# Mutating a minibinder against ribosomal protein uS8

The target is small ribosomal subunit protein uS8 from Phocaeicola vulgatus.

Target sequence: MTDPIADYLTRLRNAISAKHRVVEVPASNLKKEITKILFDKGYILNYKFVEDGPQGTIKVALKYDSVNKVNAIKKLIRVSTPGLRKYTGYKDMPRVINGLGIAIISTSKGVMTNKEAAELKIGGEVLCYVY

Starting binder sequence: DKERERVLEYVERLKNAKLSEVAEVAREFDNEFFDGNGNKYIDAFEKFSEETQQKIVDEAREVDAGGDPYAVLDTLFEKIDYVVSKQ

Co-folded model of the target and the binder:
Amino acid sequence: MTDPIADYLTRLRNAISAKHRVVEVPASNLKKEITKILFDKGYILNYKFVEDGPQGTIKVALKYDSVNKVNAIKKLIRVSTPGLRKYTGYKDMPRVINGLGIAIISTSKGVMTNKEAAELKIGGEVLCYVY
Amino acid sequence: DKERERVLEYVERLKNAKLSEVAEVAREFDNEFFDGNGNKYIDAFEKFSEETQQKIVDEAREVDAGGDPYAVLDTLFEKIDYVVSKQ
Repeated sequence: MTDPIADYLTRLRNAISAKHRVVEVPASNLKKEITKILFDKGYILNYKFVEDGPQGTIKVALKYDSVNKVNAIKKLIRVSTPGLRKYTGYKDMPRVINGLGIAIISTSKGVMTNKEAAELKIGGEVLCYVY
Repeated sequence: DKERERVLEYVERLKNAKLSEVAEVAREFDNEFFDGNGNKYIDAFEKFSEETQQKIVDEAREVDAGGDPYAVLDTLFEKIDYVVSKQ
């Protein structure tokens, strides 16, 4: 059973644990959308989508505190998987660390945060939690 | 390889630039290797006082690029983001 999103999150976790500044992963449209959200919400420092083959590559620059060197990402939790999909309605949107984290939701209007989905009154598949 | 060589060229330019030229060099670096996504940090940097700019640049220049040549640019951006978060 293949879960490219779980693989992406694992590669991010491993790179963070190893204190790497840049991590490269095979690209996909869904991974690209997650990456944009991570950047917009301040969890990663920078990113690039590299067209270096049929699927392409995502380069992620990880974000560490300039003083204590702790990464901006504390946890990456895979929620919906191919073996057990997880969906939510807009009224039942999860609260991640009492609102201090985010849930990334795949909806009919695109990939977005739990807050954005709730404002649009749409539900979707809960891809992951980030905090 | 050719990517590493290009990155190290930018690192050399960042380390030797006048303070007034740092933003331009950083923008070129970010545009080539990060599609300009990091321009938001550079825009913020340009609004800082010269004293704050110099401190940030001095700290980024102290970073050893031998193991990871992107570390200089990344540190520059991290320092800028920290200053923004305190405003």

All structures and changes in binding described here come from computation, not experiment.

1. The starting binder is the first template, the design on which mutations are made. This variant changes Tyr41 to Leu, Asp68 to Asn and Tyr70 to Leu. Tyr41 rests against target Leu45 and hydrogen-bonds to its backbone, Asp68 grazes target Arg21, and Tyr70 hydrogen-bonds to target Lys59. The variant is predicted to bind more weakly. No reliable complex emerges; losing both tyrosine hydrogen bonds may contribute.

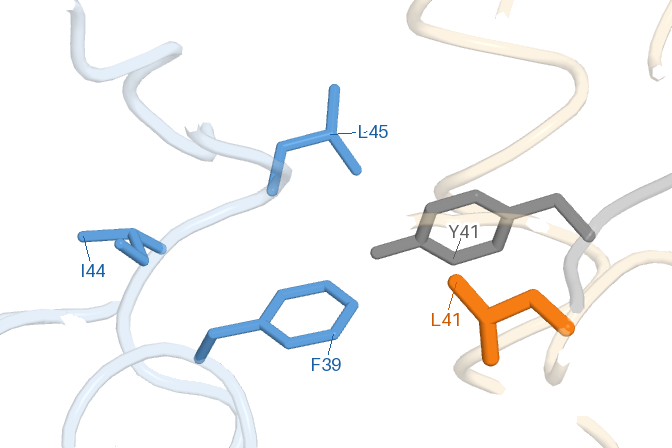
Tyr41 to Leu near target Phe39, Ile44 and Leu45, with the old side chain gray, the new one orange and target residues blue. Throughout, dashed lines are the polar contacts of just the one model drawn; only those that persist from model to model count as bonds in the text.

2. Binder Asp35, a loop residue lying against target Lys48, is mutated to Gly. Predicted binding is essentially unchanged. Binder Phe33 and Phe34 take up contact with Lys48, perhaps offsetting lost bonds to target Lys59 and Arg21. The template stays.

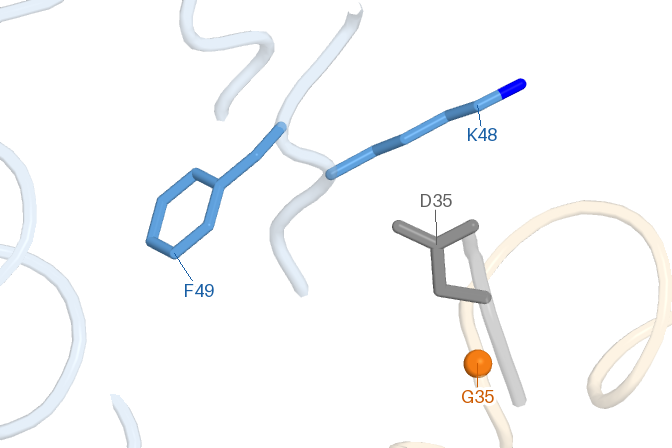
Asp35 to Gly beside target Lys48 and Phe49.

3. Asn37 to Thr, Tyr41 to Phe and Gly67 to Asp come together. Asn37 touches target Phe39 and Tyr47, and Gly67 has no stable contact. Asn37 and Tyr41 hydrogen-bond to the target backbone at Tyr47 and Leu45, respectively. The combination is predicted to impair binding severely and cannot be placed reliably. Removal of the Tyr41 hydroxyl is one possible cause.

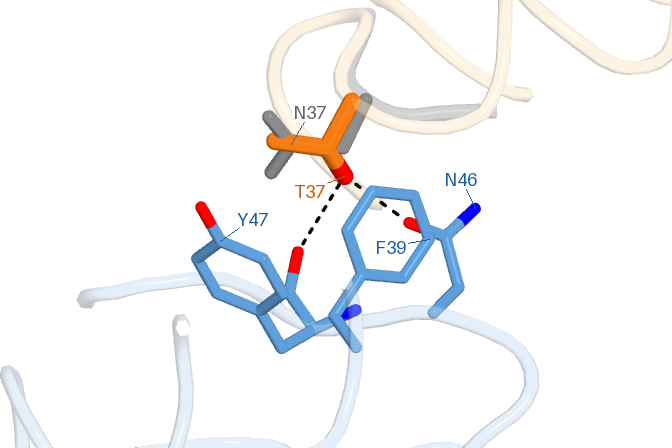
Asn37 to Thr near target Phe39, Asn46 and Tyr47.

4. Tyr41 to Trp alone alters the binder's ring beside target Leu45. This variant is predicted to bind more weakly. Trp keeps both the packing and the backbone hydrogen bond, so the contacts do not explain the loss; the larger ring may fit less comfortably.

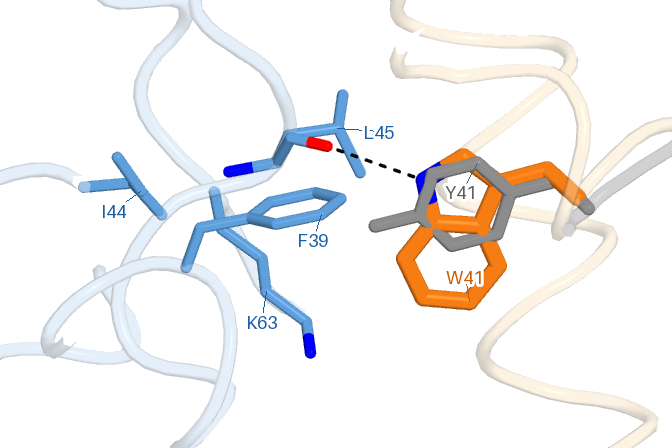
Tyr41 to Trp among target Phe39, Ile44, Leu45 and Lys63.

5. In the binder's second helix, Asp30, which hydrogen-bonds to target Asn46, is mutated to Asn. The variant is predicted to bind far more tightly and becomes the template. The hydrogen bond persists, so the gain may reflect removal of the charge: an amide costs less to withdraw from water than a carboxylate, and can donate as well as accept hydrogen bonds.

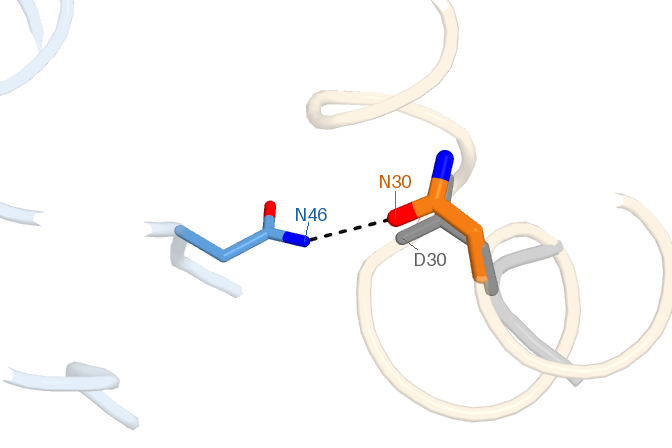
Asp30 to Asn beside target Asn46.

6. This variant combines Asn37 to Ser, Asp68 to Glu and Phe77 to Tyr. The original residues touch target Tyr47, Arg21 and Leu45, respectively. It is predicted to bind much more weakly. Each replacement keeps that partner, although binder Ala71 leaves Arg21. A hydroxyl beside nonpolar Leu45 could be costly, but the contacts single out no cause.

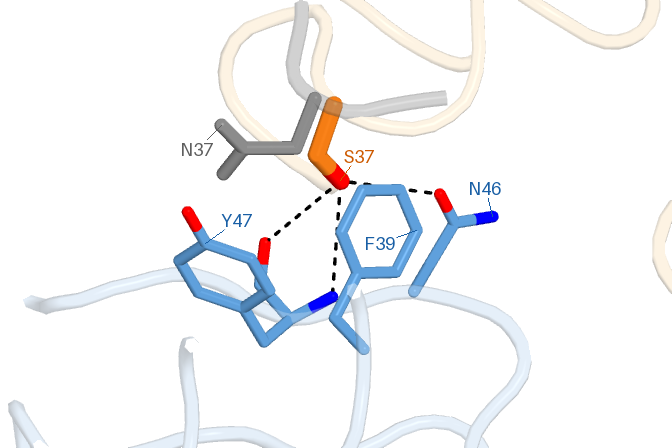
Asn37 to Ser near target Phe39, Asn46 and Tyr47.

7. Phe33 to Val shrinks a second-helix residue that only brushes target Lys48 and Lys59. The mutation is predicted to impair binding greatly. Val still brushes Lys48, but the salt bridge from binder Glu78 to target Arg21 disappears. Phe33 may support the binder's own fold, a role poorly suited to small, beta-branched Val.

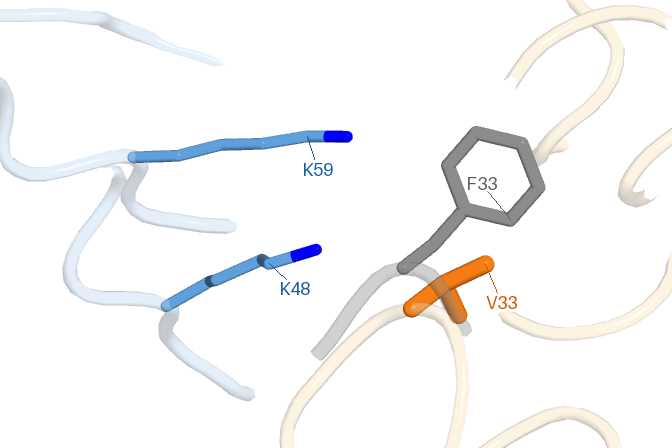
Phe33 to Val near target Lys48 and Lys59.

8. In the binder's fifth helix, Asp81 forms a salt bridge with target Lys63. With Asp81 mutated to Asn, the variant is predicted to bind far more weakly. Asn still hydrogen-bonds to Lys63, but binder Glu32 and Gly38 lose their backbone hydrogen bonds to target Lys48 and Asn46. The charge pair probably anchors this end, and new salt bridges elsewhere apparently cannot replace it.

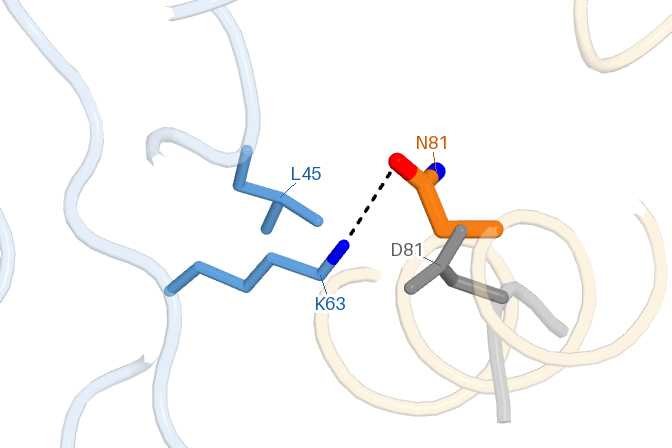
Asp81 to Asn beside target Leu45 and Lys63.

9. Asn37 to Ser accompanies Glu78 to Lys and Asp81 to Leu. Asn37 hydrogen-bonds to target Tyr47, while Glu78 and Asp81 pair with target Arg21 and Lys63. Together the mutations are predicted to impair binding severely, leaving no dependable model of the complex. Removing both acids, and putting a positive charge near Arg21, plausibly spoils the electrostatic match.

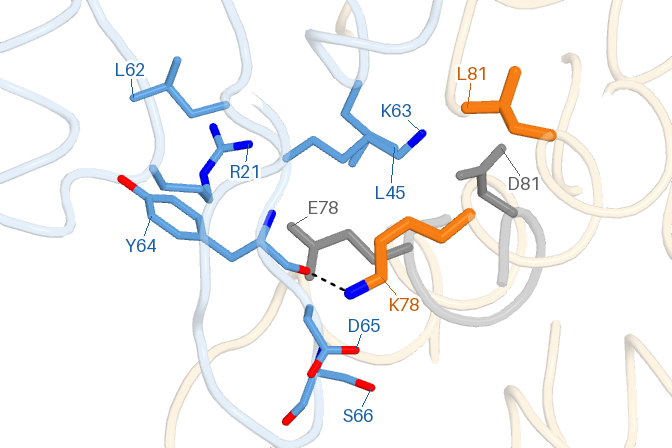
Glu78 to Lys and Asp81 to Leu near target Arg21, Leu45, Lys63 and Tyr64.

10. The mutations are Lys2 to Pro, Ser20 to Gly and Lys79 to Leu. Of these binder residues, only Lys79 has a steady partner, target Ser66. Predicted binding stays about level, and the template is retained. Leu also lies against Ser66, suggesting that this contact needs no charge.

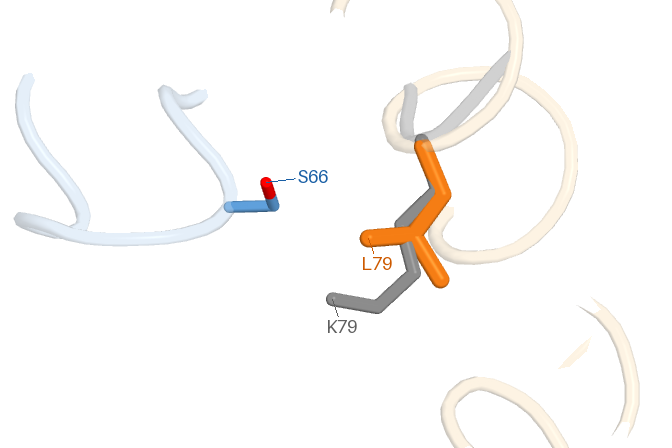
Lys79 to Leu beside target Ser66.

11. Asn37 to Val replaces a third-helix amide that hydrogen-bonds to target Tyr47. Little change in binding is predicted, and Asn stays in the template. Val nestles against target Phe39 and Tyr47, while binder Asp35 gains a salt bridge to target Lys48. These contacts may make up for the missing hydrogen bonds.

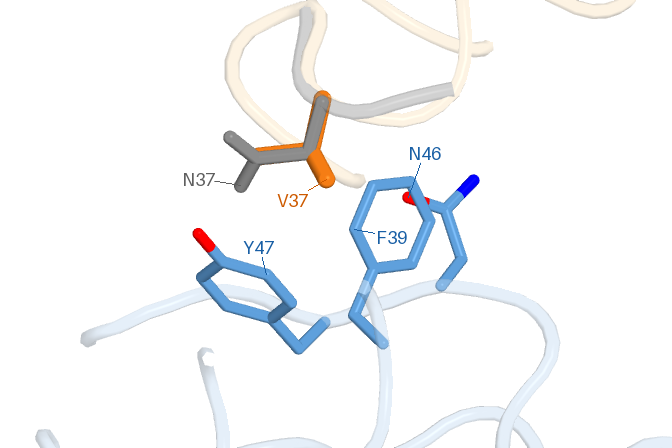
Asn37 to Val near target Phe39, Asn46 and Tyr47.

12. This variant carries Ser20 to Glu, Asp74 to Leu and Glu78 to Asp. Ser20 has no lasting target contact, Asp74 touches target Leu45, and Glu78 reaches target Arg21, Leu45 and Tyr64. It is predicted to bind more weakly. Leu74 meets target Arg21, Leu45 and Ala61. The shorter Asp78 keeps the Arg21 salt bridge but loses the packing and the hydrogen bond to the Tyr64 backbone, a likely source of the decline.

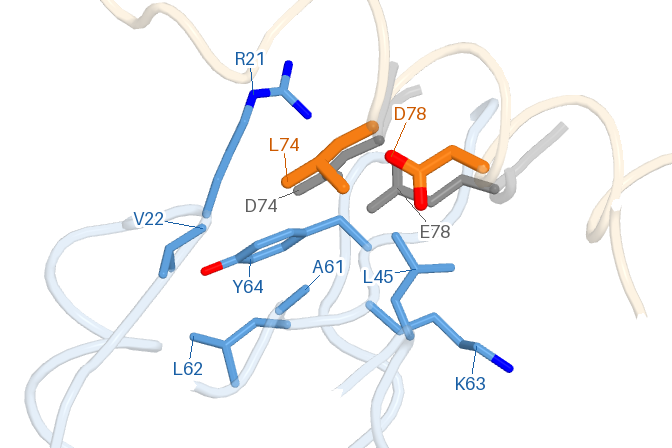
Glu78 to Asp and Asp74 to Leu near target Arg21, Leu45, Ala61 and Tyr64.

13. Asp74 to Leu now comes with Asp1 to Ser and Asp35 to Gly. Asp74 touches target Leu45, Asp35 touches target Lys48, and Asp1 has no regular partner. The set is predicted to improve binding and becomes the template. Leu74 again spans target Arg21, Leu45 and Ala61, although binder Glu78 loses its Arg21 salt bridge. Since Gly35 alone made little difference earlier, covering this largely nonpolar patch with Leu is the likeliest benefit, but no variant isolates it.

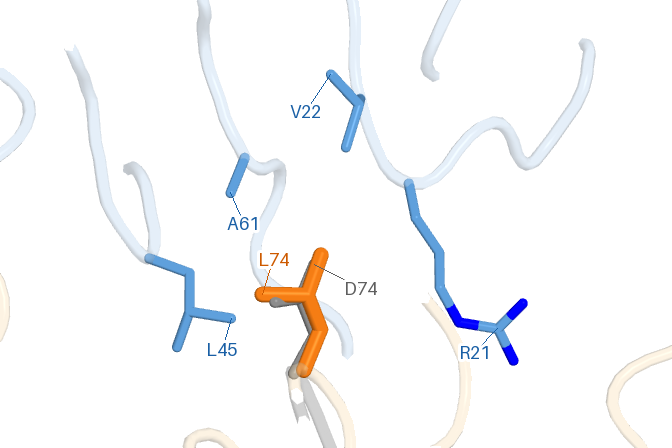
Asp74 to Leu among target Arg21, Val22, Leu45 and Ala61.

14. Leu74 to Tyr enlarges the binder side chain on target Arg21, Leu45 and Ala61. The variant is predicted to bind much more weakly. Tyr trades Leu45 for target Val22, and binder Tyr70 loses contact with target Val22 and Lys59. The ring probably overfills the site and displaces its neighbor.

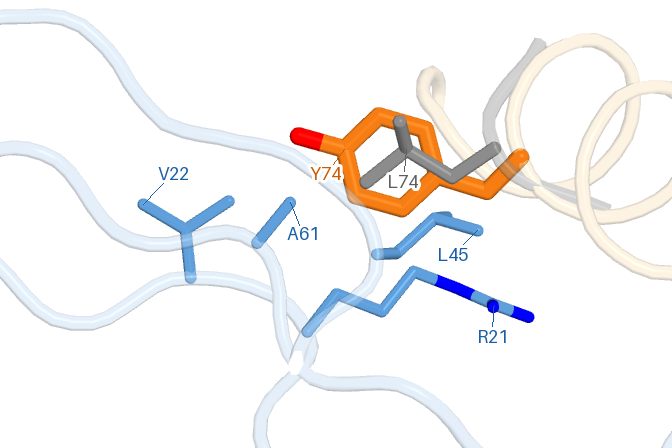
Leu74 to Tyr among target Arg21, Val22, Leu45 and Ala61.

15. Phe34 to Thr joins Tyr41 to Ile and Ala65 to Val. Phe34 lies across target Asn46, Tyr47, Lys59 and Ala61, Tyr41 engages target Phe39 and Leu45, and Ala65 skims target Arg21. These mutations are predicted to impair binding greatly, and the binder's placement becomes uncertain. Exchanging two aromatic rings for smaller, beta-branched side chains probably removes central packing.

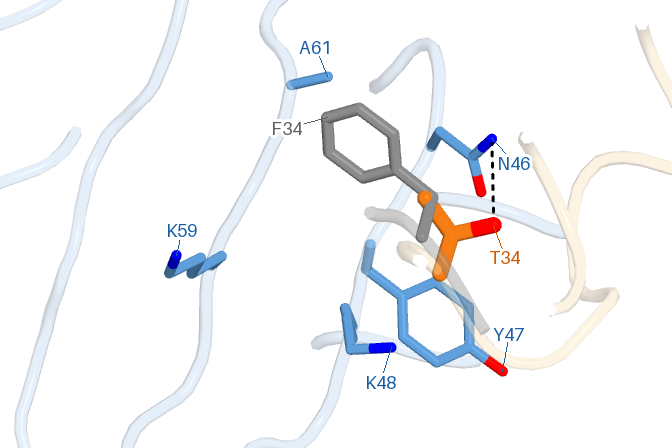
Phe34 to Thr near target Asn46, Tyr47, Lys59 and Ala61.

16. Lys79 to Ser shortens a binder residue that now only grazes target Ser66. Predicted binding is much the same, so the template stands. Ser makes equally light contact, consistent with a peripheral position, and binder Glu78 regains its salt bridge to target Arg21.

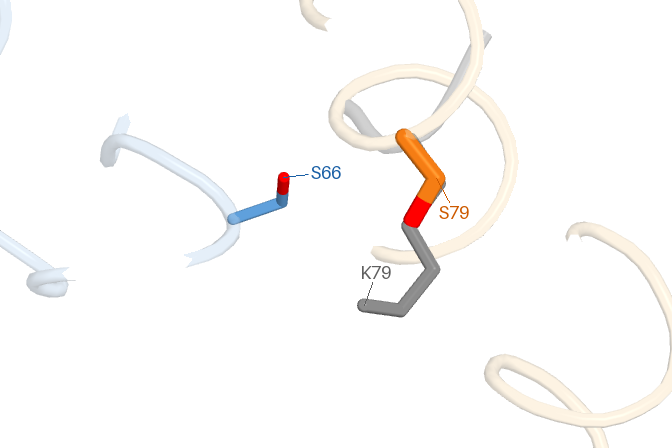
Lys79 to Ser beside target Ser66.

17. Tyr70 to Ile replaces a fifth-helix residue that touches target Val22 and hydrogen-bonds to target Lys59. The variant is predicted to bind about as tightly and is not adopted. Ile scarcely reaches Val22, and target Arg21 switches its salt bridge from binder Asp68 to Glu78. The Tyr70 hydrogen bond appears dispensable here.

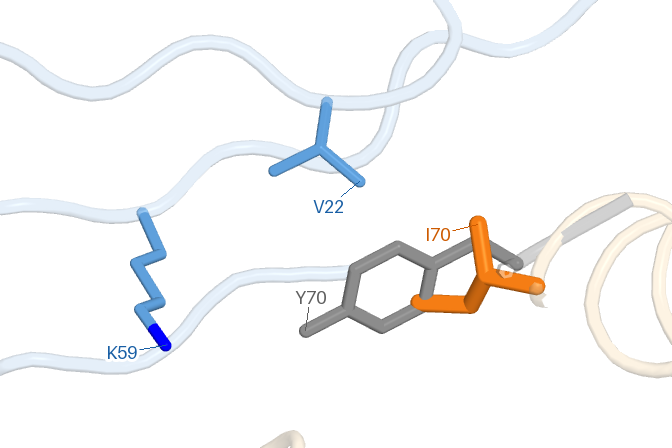
Tyr70 to Ile near target Val22 and Lys59.

The best design is variant 13, which carries Asp1 to Ser, Asp30 to Asn, Asp35 to Gly and Asp74 to Leu. It is predicted to bind far more tightly than the starting binder, with a confidently modelled interface.

Final binder sequence: SKERERVLEYVERLKNAKLSEVAEVAREFNNEFFGGNGNKYIDAFEKFSEETQQKIVDEAREVDAGGDPYAVLLTLFEKIDYVVSKQ

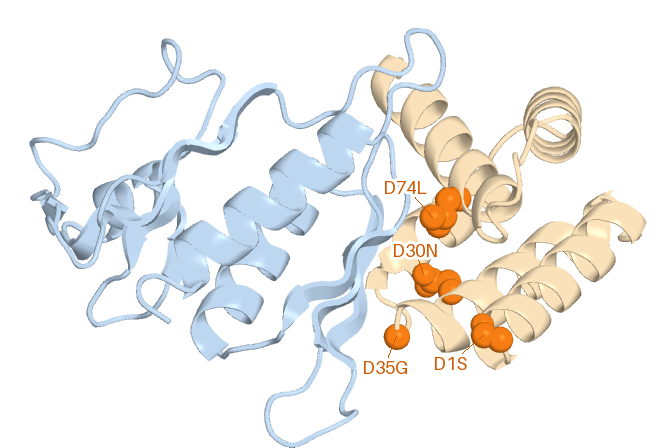
The final complex, with the target pale blue, the binder pale orange and side chains that differ from the start as orange spheres.

The predictions favor a binder that covers the target strand from Leu45 to Lys48 with nonpolar packing and hydrogen bonds. On the binder, that means a neutral amide at position 30, Tyr at 41 and, on less direct evidence, Phe at 34 and 77 and Leu at 74. Acids suit particular sites: Asp81 pairs with target Lys63, and Glu78 appears to need its length to reach target Tyr64. Binder Phe33 is worth keeping despite its slight contact, whereas Gly35, Val37, Ile70 and Leu or Ser at 79 are tolerated. The predictions disfavor Asp at 30, Val at 33, Trp at 41, Tyr at 74 and loss of the charge at 81.